Designing an antibody Fv against an MmcQ/YjbR family protein

A histidine, set just after a proline in a loop, is the landmark of this site, which is otherwise largely helical and includes a lysine-rich stretch near the end of the chain. The target is an MmcQ/YjbR family DNA-binding protein from Maritalea, possibly one domain of it, and the binder is an antibody Fv. Every structure and binding outcome here is computed rather than measured.

Target sequence: MLSREEFEAYCFALPHTTHVVQWGNASVFKIGGKIFAIYSRWDTEDKDIISFKASDDSFRILPEQTGIAPAKYLARAKWVQVNEDAGWSAEDFHAYIENAYKIVFAKLPKKVKDTL

Starting design: VH: DVQLQESGPSLVKPSQTLSLTCSVTGDSMTSGQWSWIRKFPGNRLEYMGYVAYTGYTRYNPSLKSRISITRDTSKNQYYLDLNSVTTEDTATYYCANVWDGYWGQGTLVTVSA VL: DIVLTQSPATLSVTPGNSVSLSCRASQSVLEFLHWYQQKSHESPRLLIKYADILLSGIPSRFRGRGRGTRFRLSINSVETEDFGMYFCQQLDSFPYTFGGGTKLEIK

Predicted structure:
Amino acid sequence: MLSREEFEAYCFALPHTTHVVQWGNASVFKIGGKIFAIYSRWDTEDKDIISFKASDDSFRILPEQTGIAPAKYLARAKWVQVNEDAGWSAEDFHAYIENAYKIVFAKLPKKVKDTL
Amino acid sequence: DVQLQESGPSLVKPSQTLSLTCSVTGDSMTSGQWSWIRKFPGNRLEYMGYVAYTGYTRYNPSLKSRISITRDTSKNQYYLDLNSVTTEDTATYYCANVWDGYWGQGTLVTVSA
Amino acid sequence: DIVLTQSPATLSVTPGNSVSLSCRASQSVLEFLHWYQQKSHESPRLLIKYADILLSGIPSRFRGRGRGTRFRLSINSVETEDFGMYFCQQLDSFPYTFGGGTKLEIK
């Protein structure tokens, strides 16, 4: 499981991202004003979770794994949440967070992309 | 206006460490990915790696553990160290931010006995 | 690593004519492809970002298009200042590889 510091360091390293802390201390990252990844403790078991925008395929497949579920407040938008029980490496988190960034980027209006 | 400038030796002996500095002006390096790229004889470009302003680094696997990219935000500089060089490392080295399109002028480094 | 194949390797053109340069990726890079111009003894100059977005200050005769694996850079009515090397770079998957380049030269 990435620490909050590791999560933030990776998301800040992605180009043109912005950051806000909201929703009771959730670490929220955006591209072009749209959220792509969140670090929080929204799980009732008081575990850290990383939530991110998923592809259609990932949204269907990933929740079959231990420690991965549709994101509680974002399932309709095809978000997943991952906790420590998934046993993911840092590289696993980085790959899916980067993919989330690209999915959200691709849907931005061209005039927003021009500023990035 | 953002400007990048490479500095360092133009001649390095085999087995030594190639060390270069990139000085950044017009931006305080409070965001972005700050990279090193080299151009070999014959116009082949290789992306070597980057350091983000946060200290996060990523290196081309082709360079394995030979490469280190570091930064000093107080000096608005970042650095390349390439260990154990051979003549195959002879190239023009550029510092760059490829996402925003900022490139230094390039510095030719020759590795020769 | 994603391989970018640029064609042709050399393109000879009379000023005033139009050209199209090709860049093909070994796998999808979505829109994460940049085009550069590099003249002799100069650093690369970014012309097009994200496949089709022209940077400020770049002449409108340059146009990019493509998505996925196939990309083109068009130059309408080539001017003498346009001769030089053109590179594509993908920024989808690390390492952010470059194509081998196309040399644009006077015919």

The prefixes H: and L: mark the binder's heavy and light chains, and target residues have no prefix. Numbering runs sequentially along each chain, without an antibody numbering scheme.

At the start, the heavy chain covers Y10, F12, A13 and H94 and reaches the loop at P15 and H16. The light chain follows the target from K102 and F105 through K110, K113 and D114 to the last residue, L116. Each trial mutates the current lead, initially the starting design, and is compared with it.

Trial 1. A first look at H:T54→Y + L:I53→K predicts a large loss of binding. In the lead, H:T54 in CDR-H2 rests against F12, and L:I53 in CDR-L2 lies along K110, K113 and D114. The variant has no reliable docked structure. The tyrosine may be too bulky, or the new lysine may be repelled by the target's lysines, but the effects cannot be separated. Both mutations are dropped.

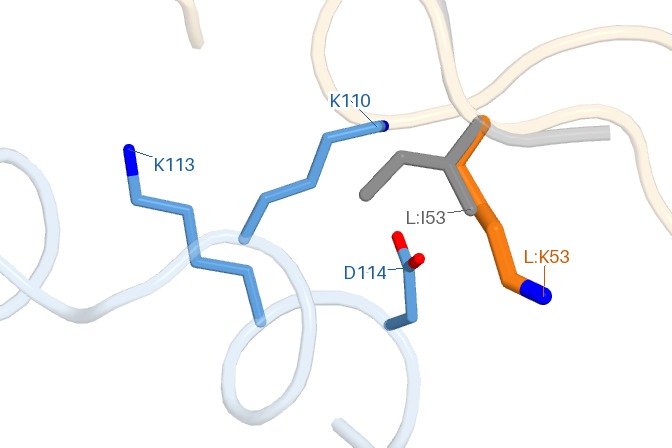
L:I53→K beside K110, K113 and D114, with the old side chain gray, the new one orange and target residues blue, as in all the close-ups. These views use one predicted model apiece and draw its polar contacts as dashes; a bond that most other predictions lack is treated as absent in the text.

Trial 2. Variant L:Y50→F, modelled against the target, shows essentially no change in affinity. This CDR-L2 ring sits against F105 with or without its hydroxyl, which suggests that the ring does the work. Elsewhere, L:D92 loses its salt bridge and packing with K102, while the backbone of L:L91 gains a hydrogen bond to that lysine. The lead keeps its tyrosine.

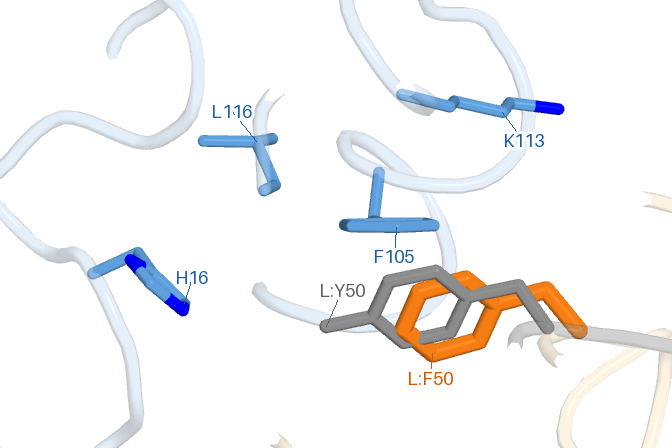
L:Y50→F with H16, F105, K113 and L116.

Trial 3. Here is what H:A52→F + H:W99→Y does in the prediction: it lowers affinity sharply. The methyl of H:A52 in CDR-H2 originally meets A13, and H:W99 in CDR-H3 leans on P15. With both changed, the binder cannot be placed with confidence. A phenyl ring may not fit where alanines meet, and tyrosine may cover the proline less well, so either could be responsible. Neither is kept.

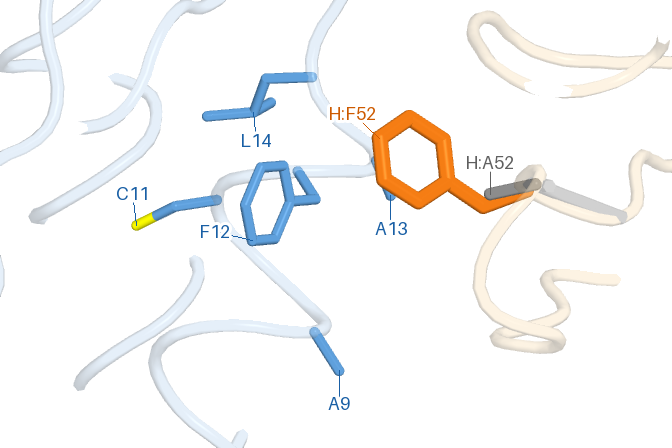
H:A52→F, laid onto the earlier design's pose, with A9, C11, F12, A13 and L14.

Trial 4. The binder with L:K49→N is predicted to be far weaker than the current lead. L:K49 is a framework residue, yet it touches D114 and hydrogen-bonds to the backbone of D114 and L116. The asparagine variant yields no trustworthy complex and is discarded. Asparagine can donate hydrogen bonds, but it probably lacks the reach and positive charge that suit backbone oxygens at the end of a chain.

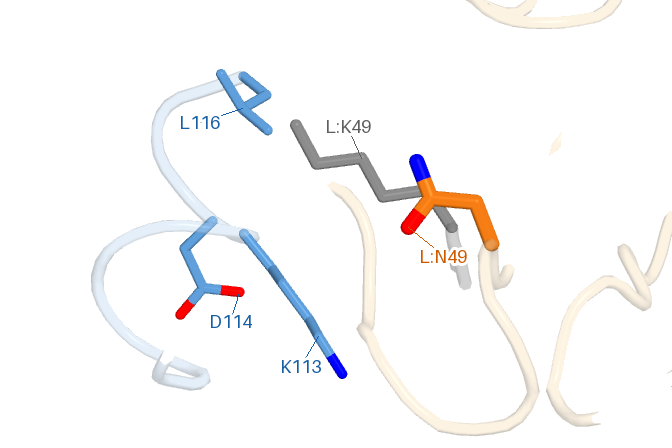
L:K49→N with K113, D114 and L116.

Trial 5. Bearing L:K49→S, the binder is expected to hold the target much less strongly. Again no dependable binding mode emerges to replace the lysine's hold on D114 and L116. Serine is shorter still than asparagine and also neutral, so polarity alone appears insufficient here. The lysine stays.

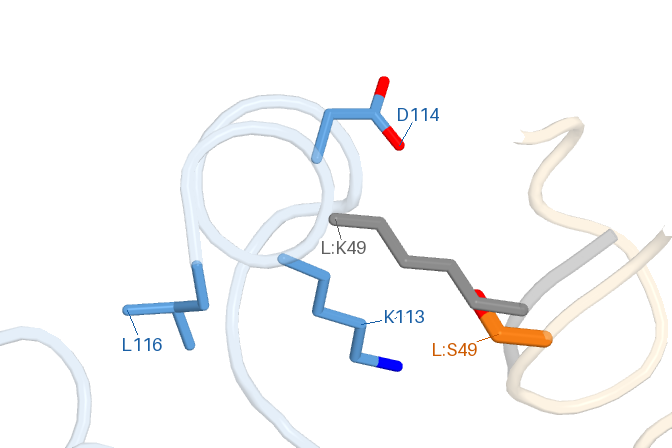
L:K49→S with K113, D114 and L116.

Trial 6. H:D100→S + L:K49→R is likely a setback for predicted binding. In CDR-H3, the aspartate's hydrogen bond to H16 gives way to a serine that only grazes the histidine. The arginine keeps the backbone hydrogen bonds to D114 and L116 and extends them to K113, though the packing against D114 goes. That the complex holds together fits a need for length and positive charge at L:49. The loss cannot be assigned to either mutation, and both are dropped.

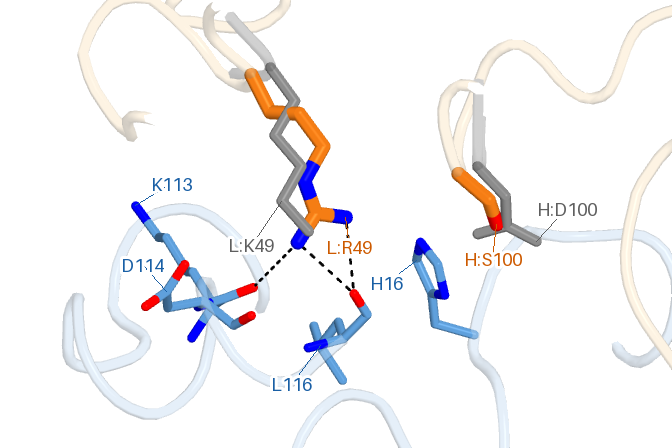
L:K49→R and H:D100→S with H16, K113, D114 and L116.

Trial 7. A first look at L:I53→Y predicts weaker binding. The tyrosine lies along K110, K113 and D114 as isoleucine did, but its neighbours suffer: L:K49 lets go of D114, and L:D52 loses its salt bridge with K110. New hydrogen bonds, from H:Y56 to H94 and from the L:L91 backbone to K102, apparently do not compensate. The larger ring plausibly disturbs the polar contacts around it, and the lead retains isoleucine.

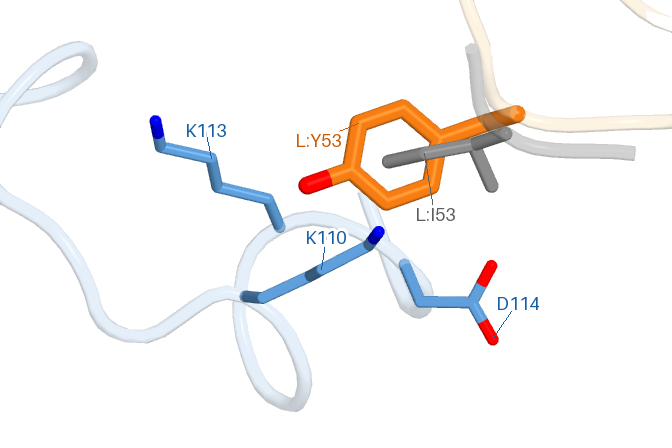
L:I53→Y with K110, K113 and D114.

Trial 8. Variant H:D100→E + L:F32→W comes out of the modelling with about the same affinity. Glutamate keeps the charge but loses the hydrogen bond to H16, which it scarcely reaches. In CDR-L1, tryptophan preserves the phenylalanine's contacts with K102 and F105 and adds Y101, while L:D92 stops packing against K102. A gain and a loss may cancel, or both mutations may matter little. The lead is unchanged.

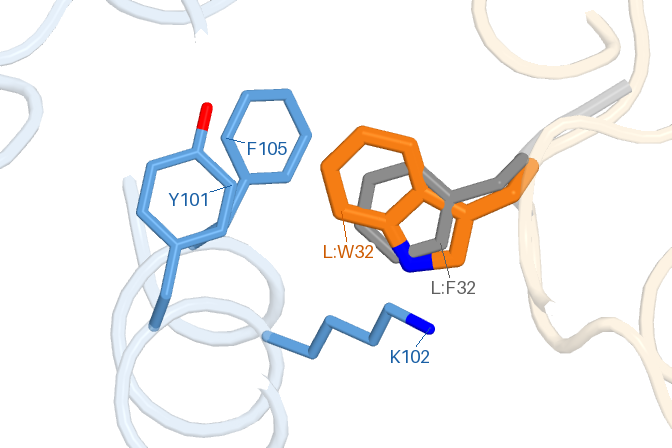
L:F32→W with Y101, K102 and F105.

Trial 9. Here is the computed effect of L:E31→Y: affinity falls steeply. This CDR-L1 glutamate lies against F105 and A106 and forms a salt bridge with K113. With tyrosine, the docking becomes uncertain. A ring might seem a natural partner for F105, but it adds bulk and removes the charge that pairs with K113, and either could explain the loss. The glutamate stays.

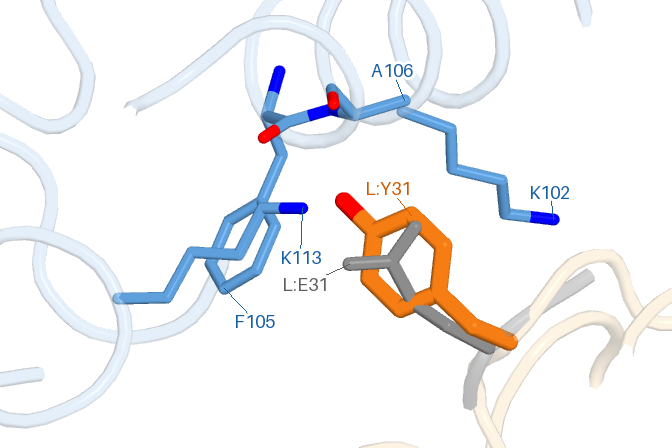
L:E31→Y with K102, F105, A106 and K113.

Trial 10. The binder with H:Q33→I is modelled as much weaker than the current lead. The CDR-H1 glutamine hydrogen-bonds to the backbone of A13, near the point where the helix turns into the loop. The isoleucine variant has no convincing bound arrangement and is set aside. Its branched hydrocarbon cannot make that bond, and probably leaves a polar backbone group without a partner.

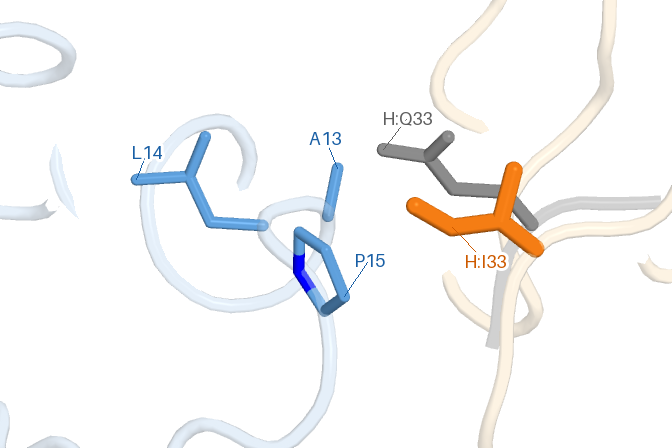
H:Q33→I with A13, L14 and P15.

Trial 11. Bearing L:Y50→K, the binder is predicted to bind far less strongly. The ring that met F105 is gone, and no credible complex is found. Since phenylalanine is tolerated here, the likely need is an aromatic surface, which a flexible, charged lysine cannot supply. Its charge may also sit poorly near K113. The mutation is dropped.

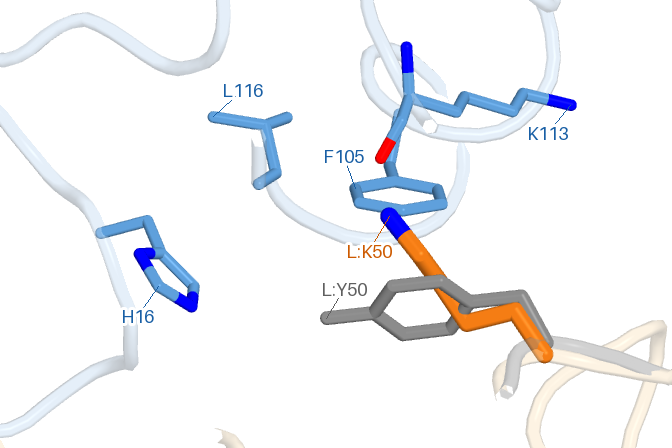
L:Y50→K, laid onto the earlier design's pose, with H16, F105, K113 and L116.

Trial 12. H:D100→Y is likely an improvement in predicted binding. The tyrosine rests against H16 in place of the aspartate's hydrogen bond, and the histidine gains hydrogen bonds from the H:W99 backbone and from L:Y50. L:D92 loses its packing against K102. Serine and glutamate hardly engaged H16, whereas a ring seems to offer it a broad surface and to settle it among other partners. This variant becomes the current lead.

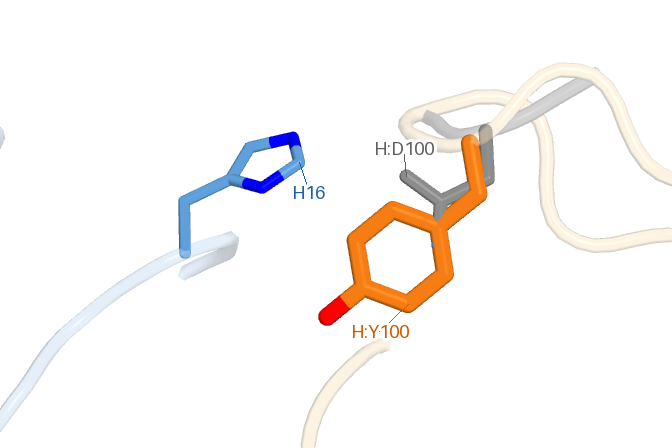
H:D100→Y with H16.

Trial 13. A first look at L:L30→Q suggests that predicted binding is about unchanged. In the current lead this CDR-L1 leucine touches K102, and glutamine only brushes it. The hydrogen bond from L:Y50 to H16 also disappears, so neither contact appears decisive. The leucine is retained.

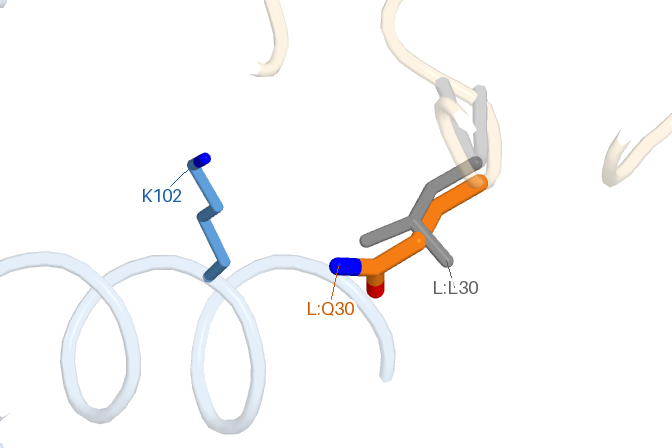
L:L30→Q with K102.

Trial 14. Variant L:L33→F, modelled against the target, shows a gain in affinity. Neither side chain at this CDR-L1 position makes lasting contact with the target, so the contacts do not explain the result. The larger residue might help support the loop bearing L:E31 and L:F32, but that is conjecture. The mutation joins H:D100→Y in the lead.

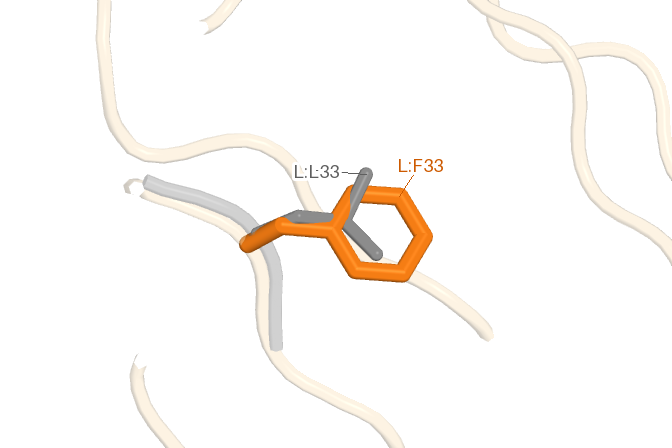
L:L33→F, with no target residue close enough to be drawn.

Trial 15. Here is what H:R58→K + L:D92→N does in the prediction: it raises affinity. The CDR-H2 arginine only skims E98, and the lysine has no consistent contact. In CDR-L3, position L:92 keeps its backbone hydrogen bond to K102, while asparagine trades the salt bridge for a neutral hydrogen bond. An amide is cheaper to strip of water than a carboxylate, which might help, but this trial cannot divide the credit. Both mutations enter the lead.

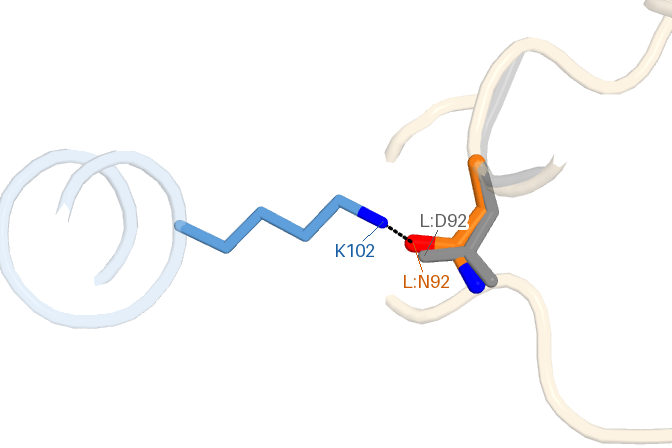
L:D92→N with K102.

Trial 16. The binder with L:L30→G is comparable to the current lead in predicted affinity. By now the leucine makes only a glancing contact with K102, and glycine has no regular contact with the target. Together with the glutamine result, this suggests a peripheral position that tolerates quite different residues. The lead stays as it is.

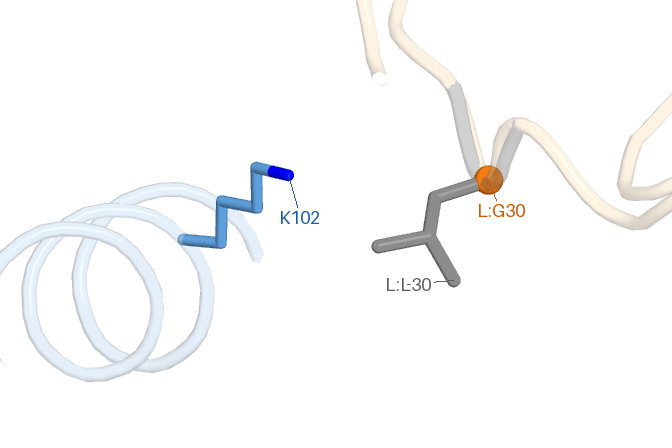
L:L30→G with K102.

Trial 17. Bearing H:S31→G + H:K58→R, the binder is expected to bind with about unchanged strength. Neither serine nor glycine at H:31 in CDR-H1 engages the target, and the restored arginine again skims E98. This points to L:D92→N as the likelier source of the gain in trial 15, although the accompanying glycine leaves some doubt. Neither mutation is carried forward.

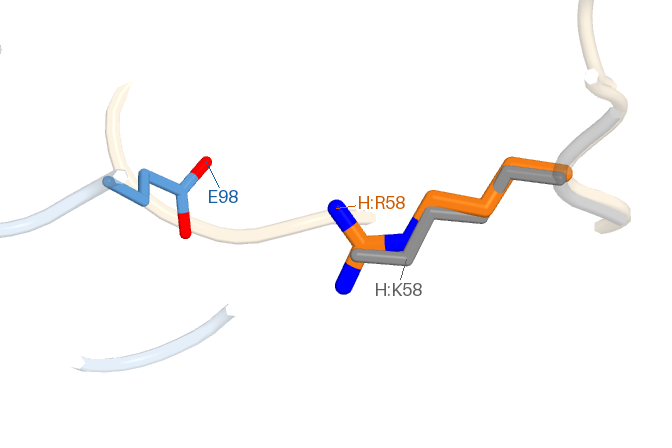
H:K58→R with E98.

Trial 18. H:W99→L is likely a major setback for predicted binding. In the lead, the tryptophan covers P15 and its backbone hydrogen-bonds to H16. The leucine variant cannot be docked reliably and is dropped. Leucine is hydrophobic too, but it lacks the broad, flat face that suits a proline ring. The loss with tyrosine in trial 3 agrees with this reading, though a second mutation was present there.

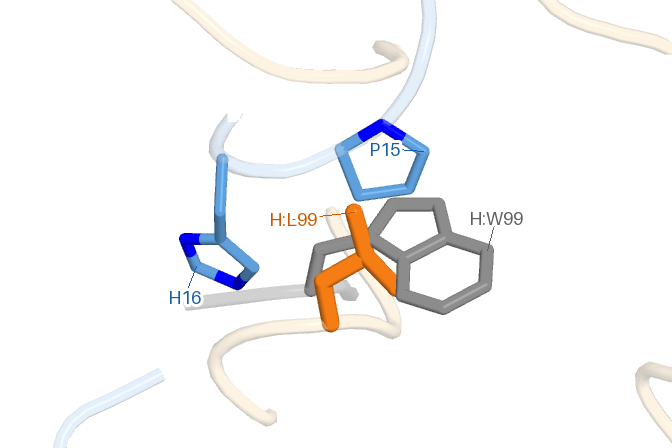
H:W99→L with P15 and H16.

The best design is the lead from trial 15, carrying H:R58→K + H:D100→Y + L:L33→F + L:D92→N. It is predicted to bind far better than the starting design, and its interface is modelled with confidence.

Final design: VH: DVQLQESGPSLVKPSQTLSLTCSVTGDSMTSGQWSWIRKFPGNRLEYMGYVAYTGYTKYNPSLKSRISITRDTSKNQYYLDLNSVTTEDTATYYCANVWYGYWGQGTLVTVSA VL: DIVLTQSPATLSVTPGNSVSLSCRASQSVLEFFHWYQQKSHESPRLLIKYADILLSGIPSRFRGRGRGTRFRLSINSVETEDFGMYFCQQLNSFPYTFGGGTKLEIK

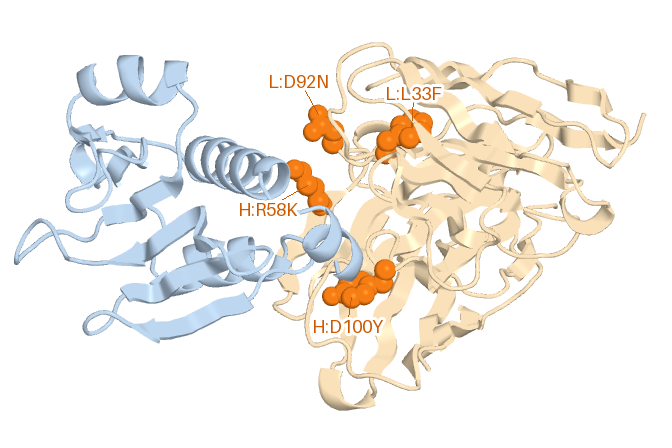
The whole final complex, with the target pale blue, the binder pale orange and the side chains that differ from the start shown as orange spheres.

What does this target want from a binder? At the P15 and H16 loop, the predictions favor aromatic surfaces: tryptophan at H:99 and tyrosine at H:100. Next to it, they favor glutamine at H:33 for the A13 backbone. H:A52, H:T54 and H:Y56 cover the adjoining helix, and enlarging the first two fared badly, though only in paired mutations.

On the light-chain side, the predictions favor rings at L:50 and L:32 against F105, glutamate at L:31 for K113, and a long, positive side chain at L:49 for the backbone at the target's end, with lysine the best supported. Isoleucine suits L:53, beside the salt bridge from L:D52 to K110. Asparagine appears to serve K102 well from L:92, and phenylalanine is favored at L:33 without touching the target. L:30, H:31 and H:58 look permissive.

The predictions argue against short, neutral residues at L:49, lysine at L:50, tyrosine at L:31 or L:53, and aliphatic replacements for H:Q33 or H:W99.